# Redesigning a minibinder for a Microcystis pentapeptide repeat protein

Our target is a pentapeptide repeat-containing protein from Microcystis, possibly just one domain of it.

Here is its sequence: AILSEADLSGANLRRANLIKAILIEAILIEADLRGADLRWANLSEADIENAIFIDATGITPEQKQDLIRRGAIFGDNSNDRSKVLV

The site lies mostly in loops. There the target offers Trp40 and Lys20, the hydrophobic Ile22 and Ile24, the polar Asn42 and Ser44, and the acidic Glu5, Glu25 and Glu45. A helical stretch adds Gln63, Asp66 and Arg69.

We start from this 93-residue helical minibinder: SEHRRRLLRIFKELWIVFQAMPDDEELMDRLNEVANLANRLESPEQVEEVLEAAREAREFAEENFPEGVSEETRKRFFELANQAVDVLEEMLQ

Here is the predicted structure of the unmutated complex.
């Protein structure tokens, strides 16, 4: 999907197929991405503050670090134990 | 910065090309790594890291390009890959 610069604030994207999605500069503030498949999605410069990535798949460790720095919420066991490490 | 904006445009076009290509996990992983590293371009060392990754991904693609892709799409892919390398090289100057 081509969603660059789209306003998806608060959108329900649970379990969405976002494989190879173009989300560059998209606005995803408070979006619900639980269980979404984000393999090879490009989230460069997306605004993801308070977006929920619980159980999302296809996110590399480097992407996860970057998304947490930008305000993403990851609530798995790894987040509970390492919430300040990434 | 101007270089960062140019890179973002190139990545937008590259991902459009990707959507028209067969899935190739290794190629996609390499290019995803380049895009992720390019989120942090604050030092010459970081730029060098992204540049090396971009060159390696381009070399991999030259040797292992997916089958079933039109020559037009293949040419567009490499035009964009070359543009990305050019921008990164400019950032080191």
């Amino acid at each position: 999907a081509i969603l660059s610069e789209a306003d998806l604030s608060g959108a329900n994207l649970r379990r969405a197929n976002l494989i190879k999605a173009i989300l560059i500069e998209a606005i995803l503030i408070e979006a619900d991405l639980r269980g979404a498949d984000l393999r090879w999605a490009n989230l460069s410069e997306a605004d993801i503050e308070n977006a929920i990535f619980i159980d999302a798949t296809g996110i590399t460790p480097e992407q996860k670090q970057d998304l947490i720095r930008r305000g993403a919420i990851f609530g798995d066991n790894s987040n509970d134990r390492s919430k300040v490490l990434v | 910065s101007e270089h960062r904006r140019r890179l973002l445009r190139i990545f937008k076009e590259l991902w459009i090309v990707f959507q028209a290509m067969p899935d190739d996990e290794e190629l996609m992983d390499r290019l995803n790594e380049v895009a992720n590293l390019a989120n942090r371009l604050e030092s010459p060392e970081q730029v060098e890291e992204v540049l090396e990754a971009a060159r390696e991904a381009r070399e991999f693609a030259e040797e292992n390009f997916p089958e079933g892709v039109s020559e037009e799409t293949r040419k567009r892919f490499f035009e964009l890959a070359n543009q990305a390398v050019d921008v990164l090289e400019e950032m080191l100057q």

Its first helix lies across the target's isoleucines and glutamates, while its second runs past the target's Trp40 toward Gln63. Every structure and binding outcome here comes from computation rather than experiment. In each round, a script makes one or more changes to the running best.

## Round 1: L88F

Binding of the target after L88F is predicted to improve, so we keep the change. Position 88 is on the binder's fourth helix, where neither leucine nor phenylalanine stays in contact with the target. Elsewhere, binder Asn39 now rests against target Ser44. The effect may be indirect, though the contacts don't show how.

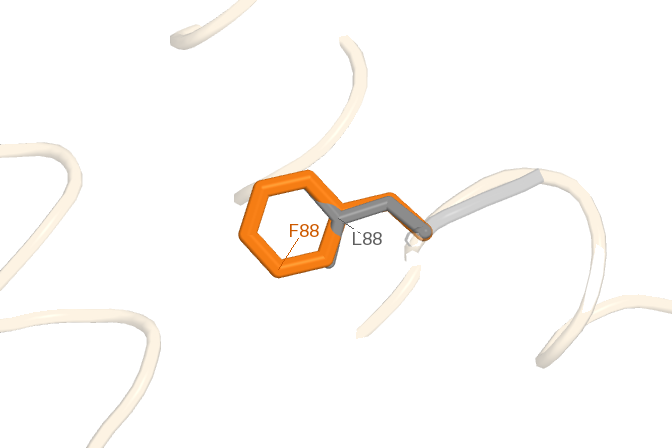
L88F, with the old side chain gray and the new one orange; target residues, blue in close-ups, are too distant to appear. Here and below, any dashes link polar atoms that lie close in one sampled model; the text goes by what most predictions agree on, which may be fewer bonds.

## Round 2: W15L and F18I

Predicted binding by the W15L and F18I variant trails far behind the running best, and we drop it. On the first helix, Trp15 lies against target Ile22 and Asn42 and hydrogen-bonds to the backbone of target Trp40, while Phe18's backbone bonds to target Lys20. The variant cannot be placed reliably at all. Leucine lacks tryptophan's broad ring and its hydrogen-bond donor, a plausible cause, but we can't separate the two changes.

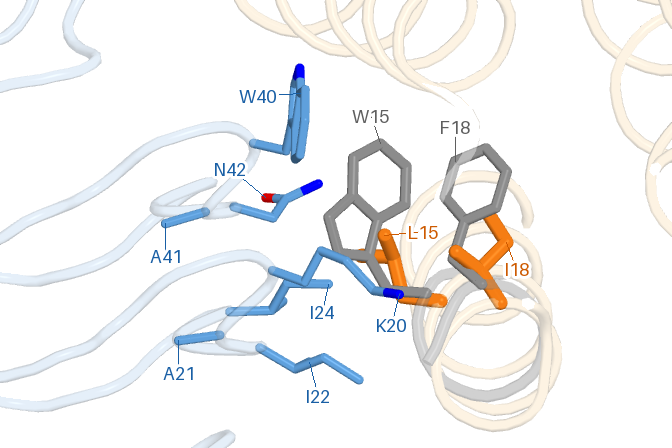
W15L and F18I, with target residues including Lys20, Ile22, Trp40 and Asn42.

## Round 3: A35S

For A35S, the model's output is improved binding, and we carry it forward. Alanine, on the second helix, only grazes target Asn42 and Ser44; serine hydrogen-bonds to both. A small hydroxyl seems well suited to this polar patch, even though binder Gln19 loses its contact with target Ile22.

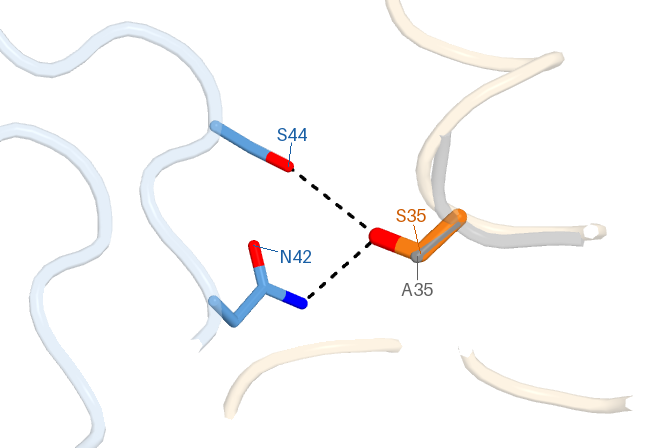
A35S beside target Asn42 and Ser44.

## Round 4: M28F and D29N

Following M28F and D29N, computed binding is reduced, so neither stays. On the second helix, position 28 still meets target Lys20 and Trp40, and position 29 still hydrogen-bonds to that tryptophan. Binder Gln19 even regains target Ile22. The contacts don't explain the loss; a stiffer side chain at 28 and a missing charge at 29 are both candidates.

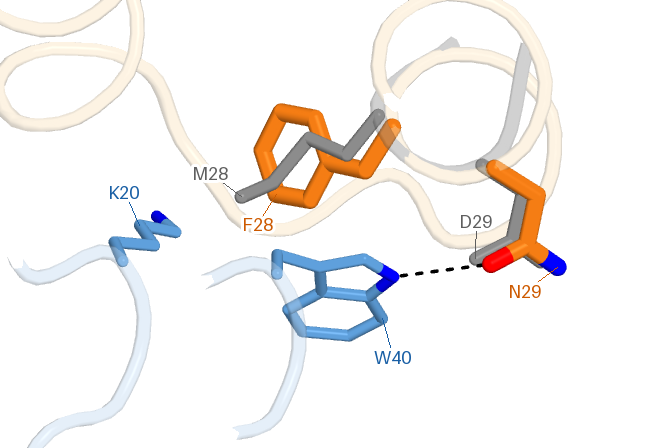
M28F and D29N beside target Lys20 and Trp40.

## Round 5: Q19N, N32Q, L80V and N82D

Together, Q19N, N32Q, L80V and N82D make predicted binding stronger, giving us a new running best. The shorter Asn19 keeps the hydrogen bond to the backbone of target Lys20 and now nestles against that residue too. Gln32 touches target Trp40, as asparagine does, and binder Phe18 gains contact with the same tryptophan. Positions 80 and 82, on the fourth helix, make no lasting target contact. A snugger fit may be the reason, but no single change can take the credit.

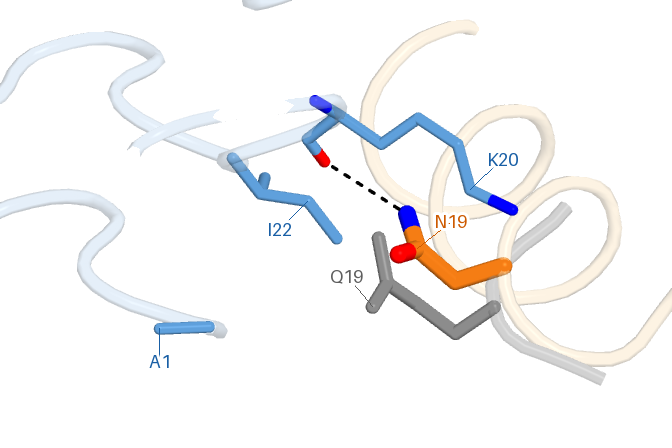
Q19N with target Ala1, Lys20 and Ile22.

## Round 6: E33R

Per the model, binding after E33R moves neither up nor down to speak of, and Glu33 stays. This reverses a charge on the second helix, but neither side chain engages the target steadily, which probably explains the indifference.

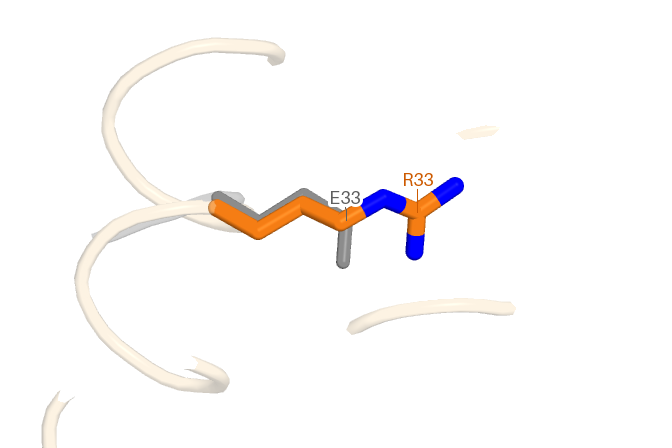
E33R, with no target residue near enough to draw.

## Round 7: R5K

Predicted binding after R5K remains comparable, so we retain Arg5. The swap preserves a positive charge on the first helix, and neither residue has a regular partner on the target.

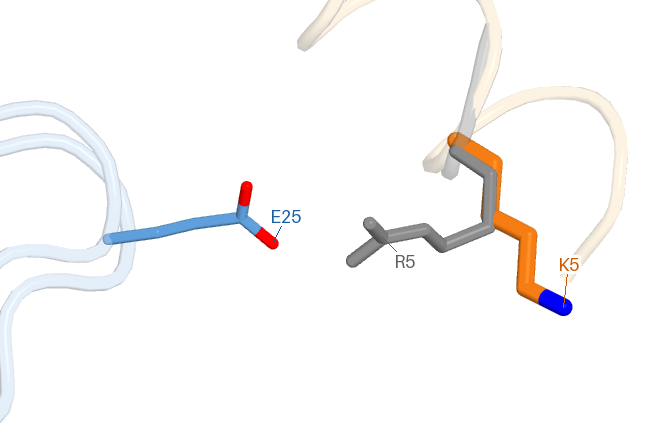
R5K with target Glu25.

## Round 8: I16R and N19D

Modelled binding by the I16R and N19D variant falls behind the running best, and we set it aside. Binder Ile16 touches target Ile2 and Ile22, whereas arginine keeps only Ile2. Asp19 loses the hydrogen bond to the backbone of target Lys20, and binder Phe18 parts from target Trp40. Unlike asparagine, a charged aspartate side chain cannot donate to a backbone carbonyl. Either that or the loss of hydrophobic contact could be responsible.

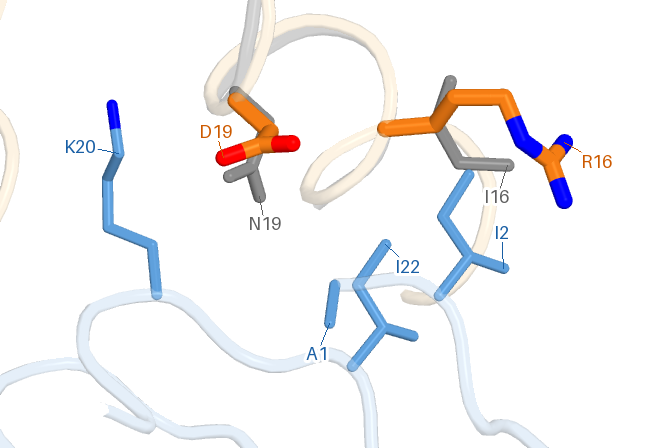
I16R and N19D with target Ala1, Ile2, Lys20 and Ile22.

## Round 9: L8Y and Q32T

For L8Y with Q32T, the model reports severely impaired binding, and both are discarded. On the first helix, Leu8 leans on target Glu25 and Glu45; the bulkier tyrosine meets target Ile24 and Glu45 instead. At 32, glutamine's contact with target Trp40 dwindles to a light brush from threonine. Threonine is short, branched and less comfortable in a helix, so it may fit poorly, although the tyrosine could matter just as much.

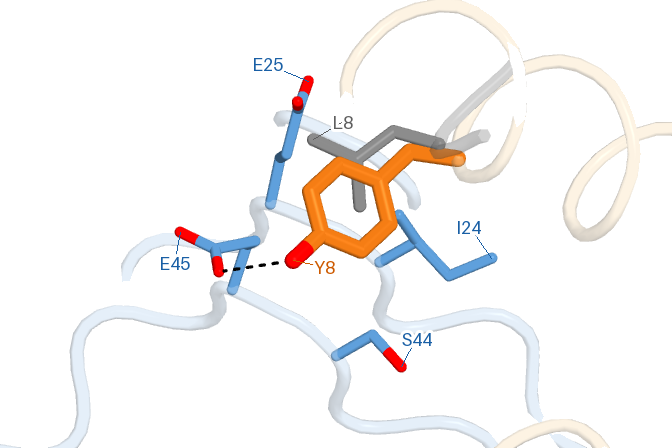
L8Y with target Ile24, Glu25, Ser44 and Glu45.

## Round 10: M28F

Following M28F alone, predicted binding is sharply reduced, and Met28 stays. Methionine fits against target Lys20 and Trp40, but with phenylalanine the model finds no trustworthy arrangement of the complex. In round 4, alongside D29N and on an earlier design, the ring keeps those contacts, yet that variant also loses. Both results suggest that a flexible chain suits this spot better than a rigid ring.

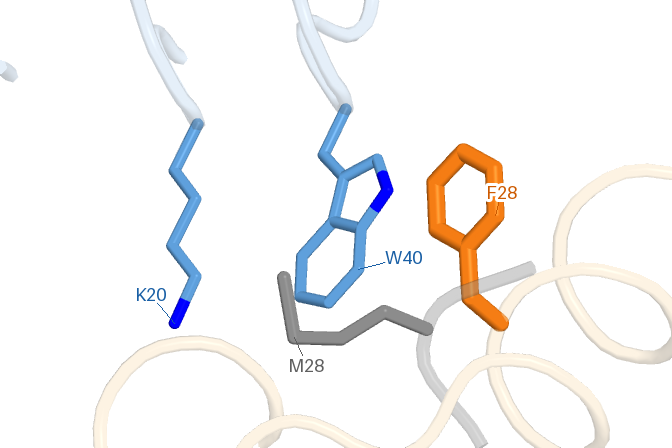
M28F beside target Lys20 and Trp40.

## Round 11: E25P

E25P makes computed binding essentially no different, so the binder keeps its Glu25. Glutamate and proline both sit against target Trp40, suggesting that this contact needs no charge. The position is near the start of the second helix, where proline is generally easiest to accommodate.

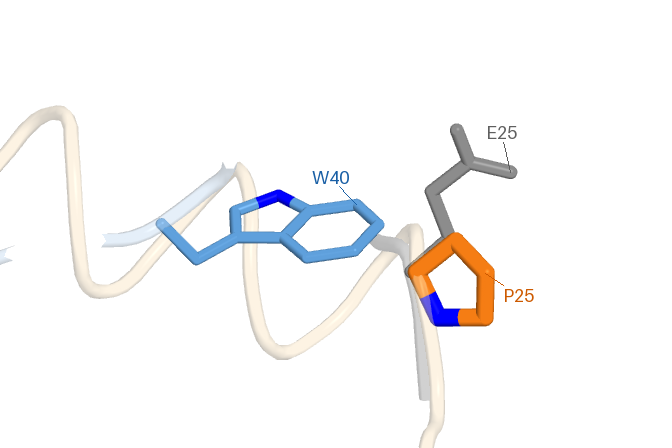
E25P beside target Trp40.

## Round 12: F18L and V47I

Per the model, binding after F18L and V47I moves upward, and both join the running best. Phe18 presses against target Lys20 and Trp40, while Leu18 instead makes a backbone hydrogen bond to that lysine.

Now consider the neighbours. Binder Trp15 gains contact with target Lys20, the backbone of binder Met21 hydrogen-bonds to it, and binder Asp23 reaches target Trp40. Perhaps the smaller leucine lets this region settle closer. Position 47, on the third helix, has no steady target contact either way, but we can't exclude an indirect contribution.

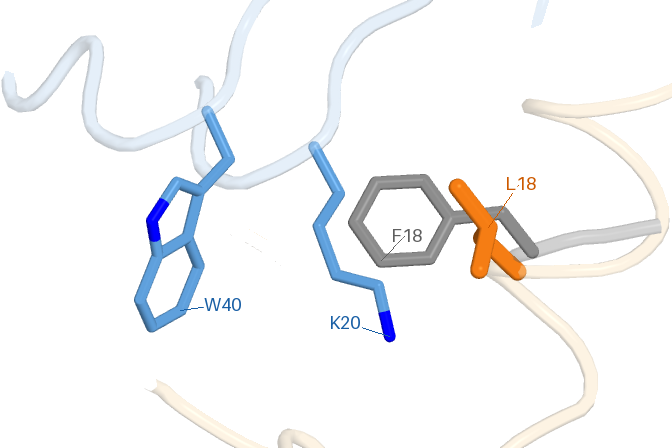
F18L beside target Lys20 and Trp40.

## Round 13: L8V, I16K, E25Q and N36D

Binding after L8V, I16K, E25Q and N36D is predicted to deteriorate, and none is kept. Leu8 here spans target Ile24, Glu25 and Glu45, which the shorter valine hardly reaches. Asp36 similarly loosens asparagine's contact with target Gln63, and binder Trp15 loses target Lys20. Meanwhile, Lys16 retains target Ile22 and adds Ile2, and Gln25 still meets target Trp40. The thinner contacts at 8 and 36 are reasonable suspects, though neither is isolated.

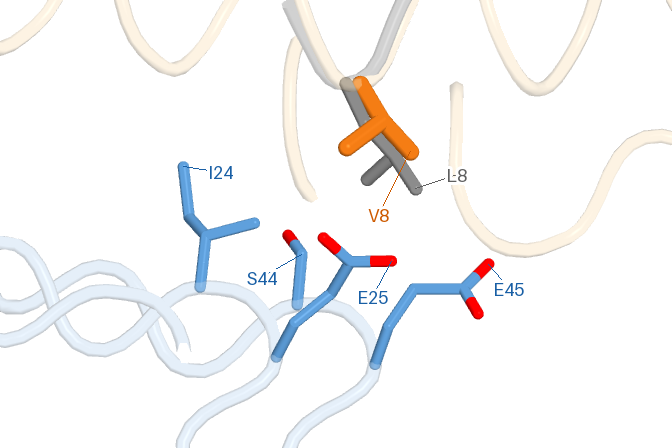
L8V with target Ile24, Glu25, Ser44 and Glu45.

## Round 14: R40Y

Predicted binding by the R40Y variant resembles that of the running best, which stands. Arg40, in a binder loop, forms a salt bridge with target Asp66 but also sits near the positive target Arg69. Tyrosine lies against the aspartate and hydrogen-bonds to it, while binder Asn36 loses target Gln63. Giving up both an attraction and a repulsion may come out roughly even.

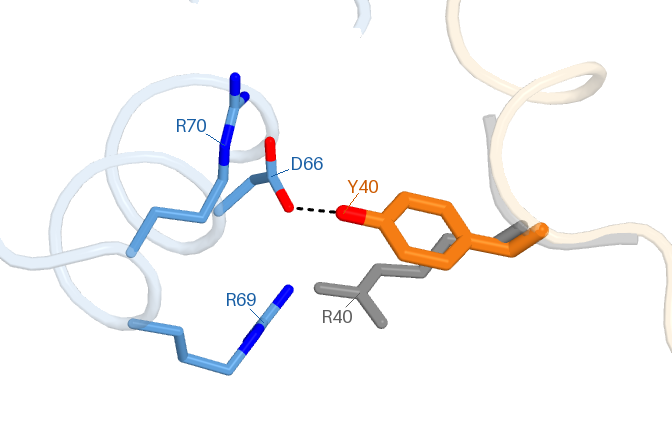
R40Y with target Asp66, Arg69 and Arg70.

## Round 15: F11Y

The model's verdict on F11Y is impaired binding, so Phe11 remains. This first-helix ring only skims target Ile24 and Asn42, and tyrosine adds a faint touch on target Ser44. Those contacts don't account for the loss. One possibility is that the added hydroxyl is partly buried without a hydrogen-bond partner.

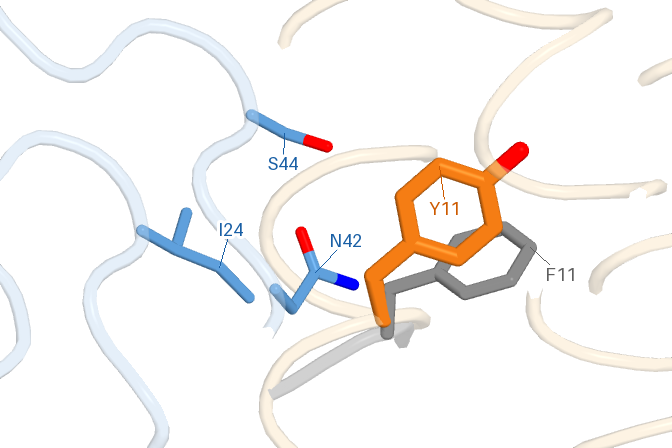
F11Y with target Ile24, Asn42 and Ser44.

## Round 16: D23E, E25M, D29E and Q32G

Following D23E, E25M, D29E and Q32G, modelled binding is greatly reduced, and we reject the set. In the binder's loop, Glu23 still touches target Lys20 and Trp40 but lacks aspartate's salt bridge to the lysine. Glu29 loses the hydrogen bond to target Trp40, and Gly32 gives up that ring altogether, although Met25 stays against it.

Notice that both aspartate changes preserve charge, so reach and geometry probably matter. Glycine may also weaken the helix. We can't divide the blame among them.

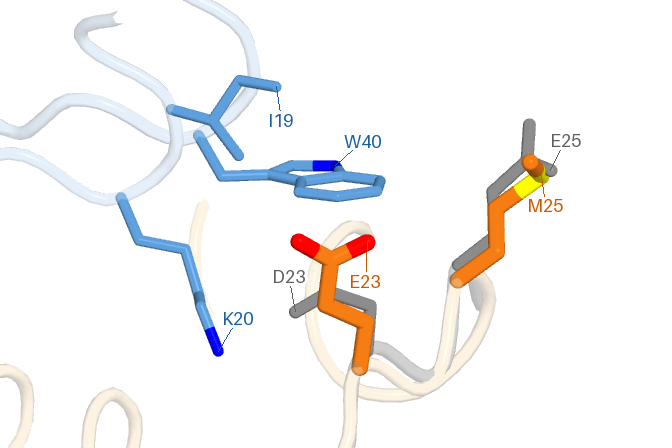
D23E and E25M with target Ile19, Lys20 and Trp40.

## Round 17: N19Y and R40H

N19Y with R40H makes predicted binding weaker, and the running best holds. Tyr19 still lies against target Lys20, but its hydrogen bond shifts from that residue's backbone to the backbone of target Ala1. His40 replaces the salt bridge to target Asp66 with a hydrogen bond. Since a similar trade is tolerated in round 14, position 19 seems the likelier cause, though it isn't tested alone.

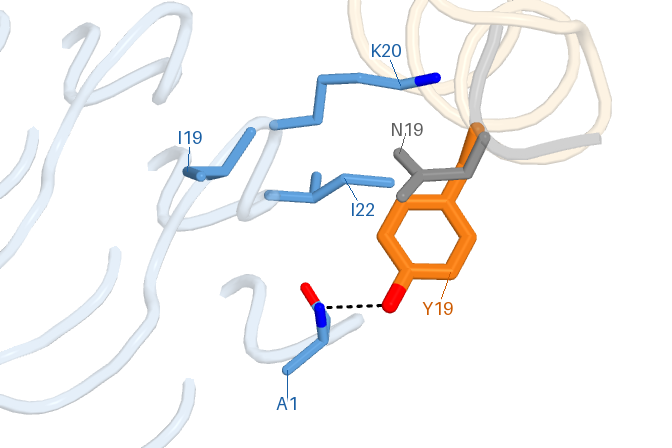
N19Y with target Ala1, Ile19, Lys20 and Ile22.

## What this target wants from a binder

The overall best is the design from round 12, carrying L88F, A35S, Q19N, N32Q, L80V, N82D, F18L and V47I. Its predicted binding is far better than the starting design's, and its interface is modelled with confidence.

Here is its sequence: SEHRRRLLRIFKELWIVLNAMPDDEELMDRLQEVSNLANRLESPEQIEEVLEAAREAREFAEENFPEGVSEETRKRFFEVADQAVDVFEEMLQ

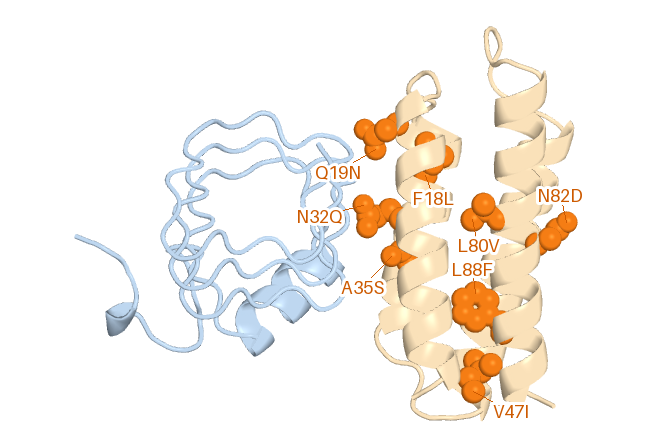
The whole final complex, with the target pale blue, the binder pale orange and side chains that differ from the start as orange spheres.

The predictions favor a binder that closely surrounds target Lys20 and Trp40. On the binder, that means flexible methionine at 28, tryptophan at 15, leucine at 18, a hydrogen-bond-donating asparagine at 19, short acids at 23 and 29, and glutamine at 32. Of these, only Met28 is tested by a lone change; the rest are inferred from grouped changes.

They also favor a small hydroxyl at binder position 35, facing target Asn42 and Ser44, and phenylalanine at 88, outside the interface. Along the first helix, Leu8 and Ile16 cover target Ile24 and Ile22, while binder Arg4 and Lys12 pair with target Glu45 and Glu5. Binder positions 5, 25, 33 and 40 tolerate the single changes tried.

The predictions argue against phenylalanine at 28 and tyrosine at 11. More tentatively, they disfavor replacing Trp15 or Leu8, putting a positive charge at 16, using aspartate or tyrosine at 19, lengthening the acids at 23 and 29, or cutting position 32 back to threonine or glycine.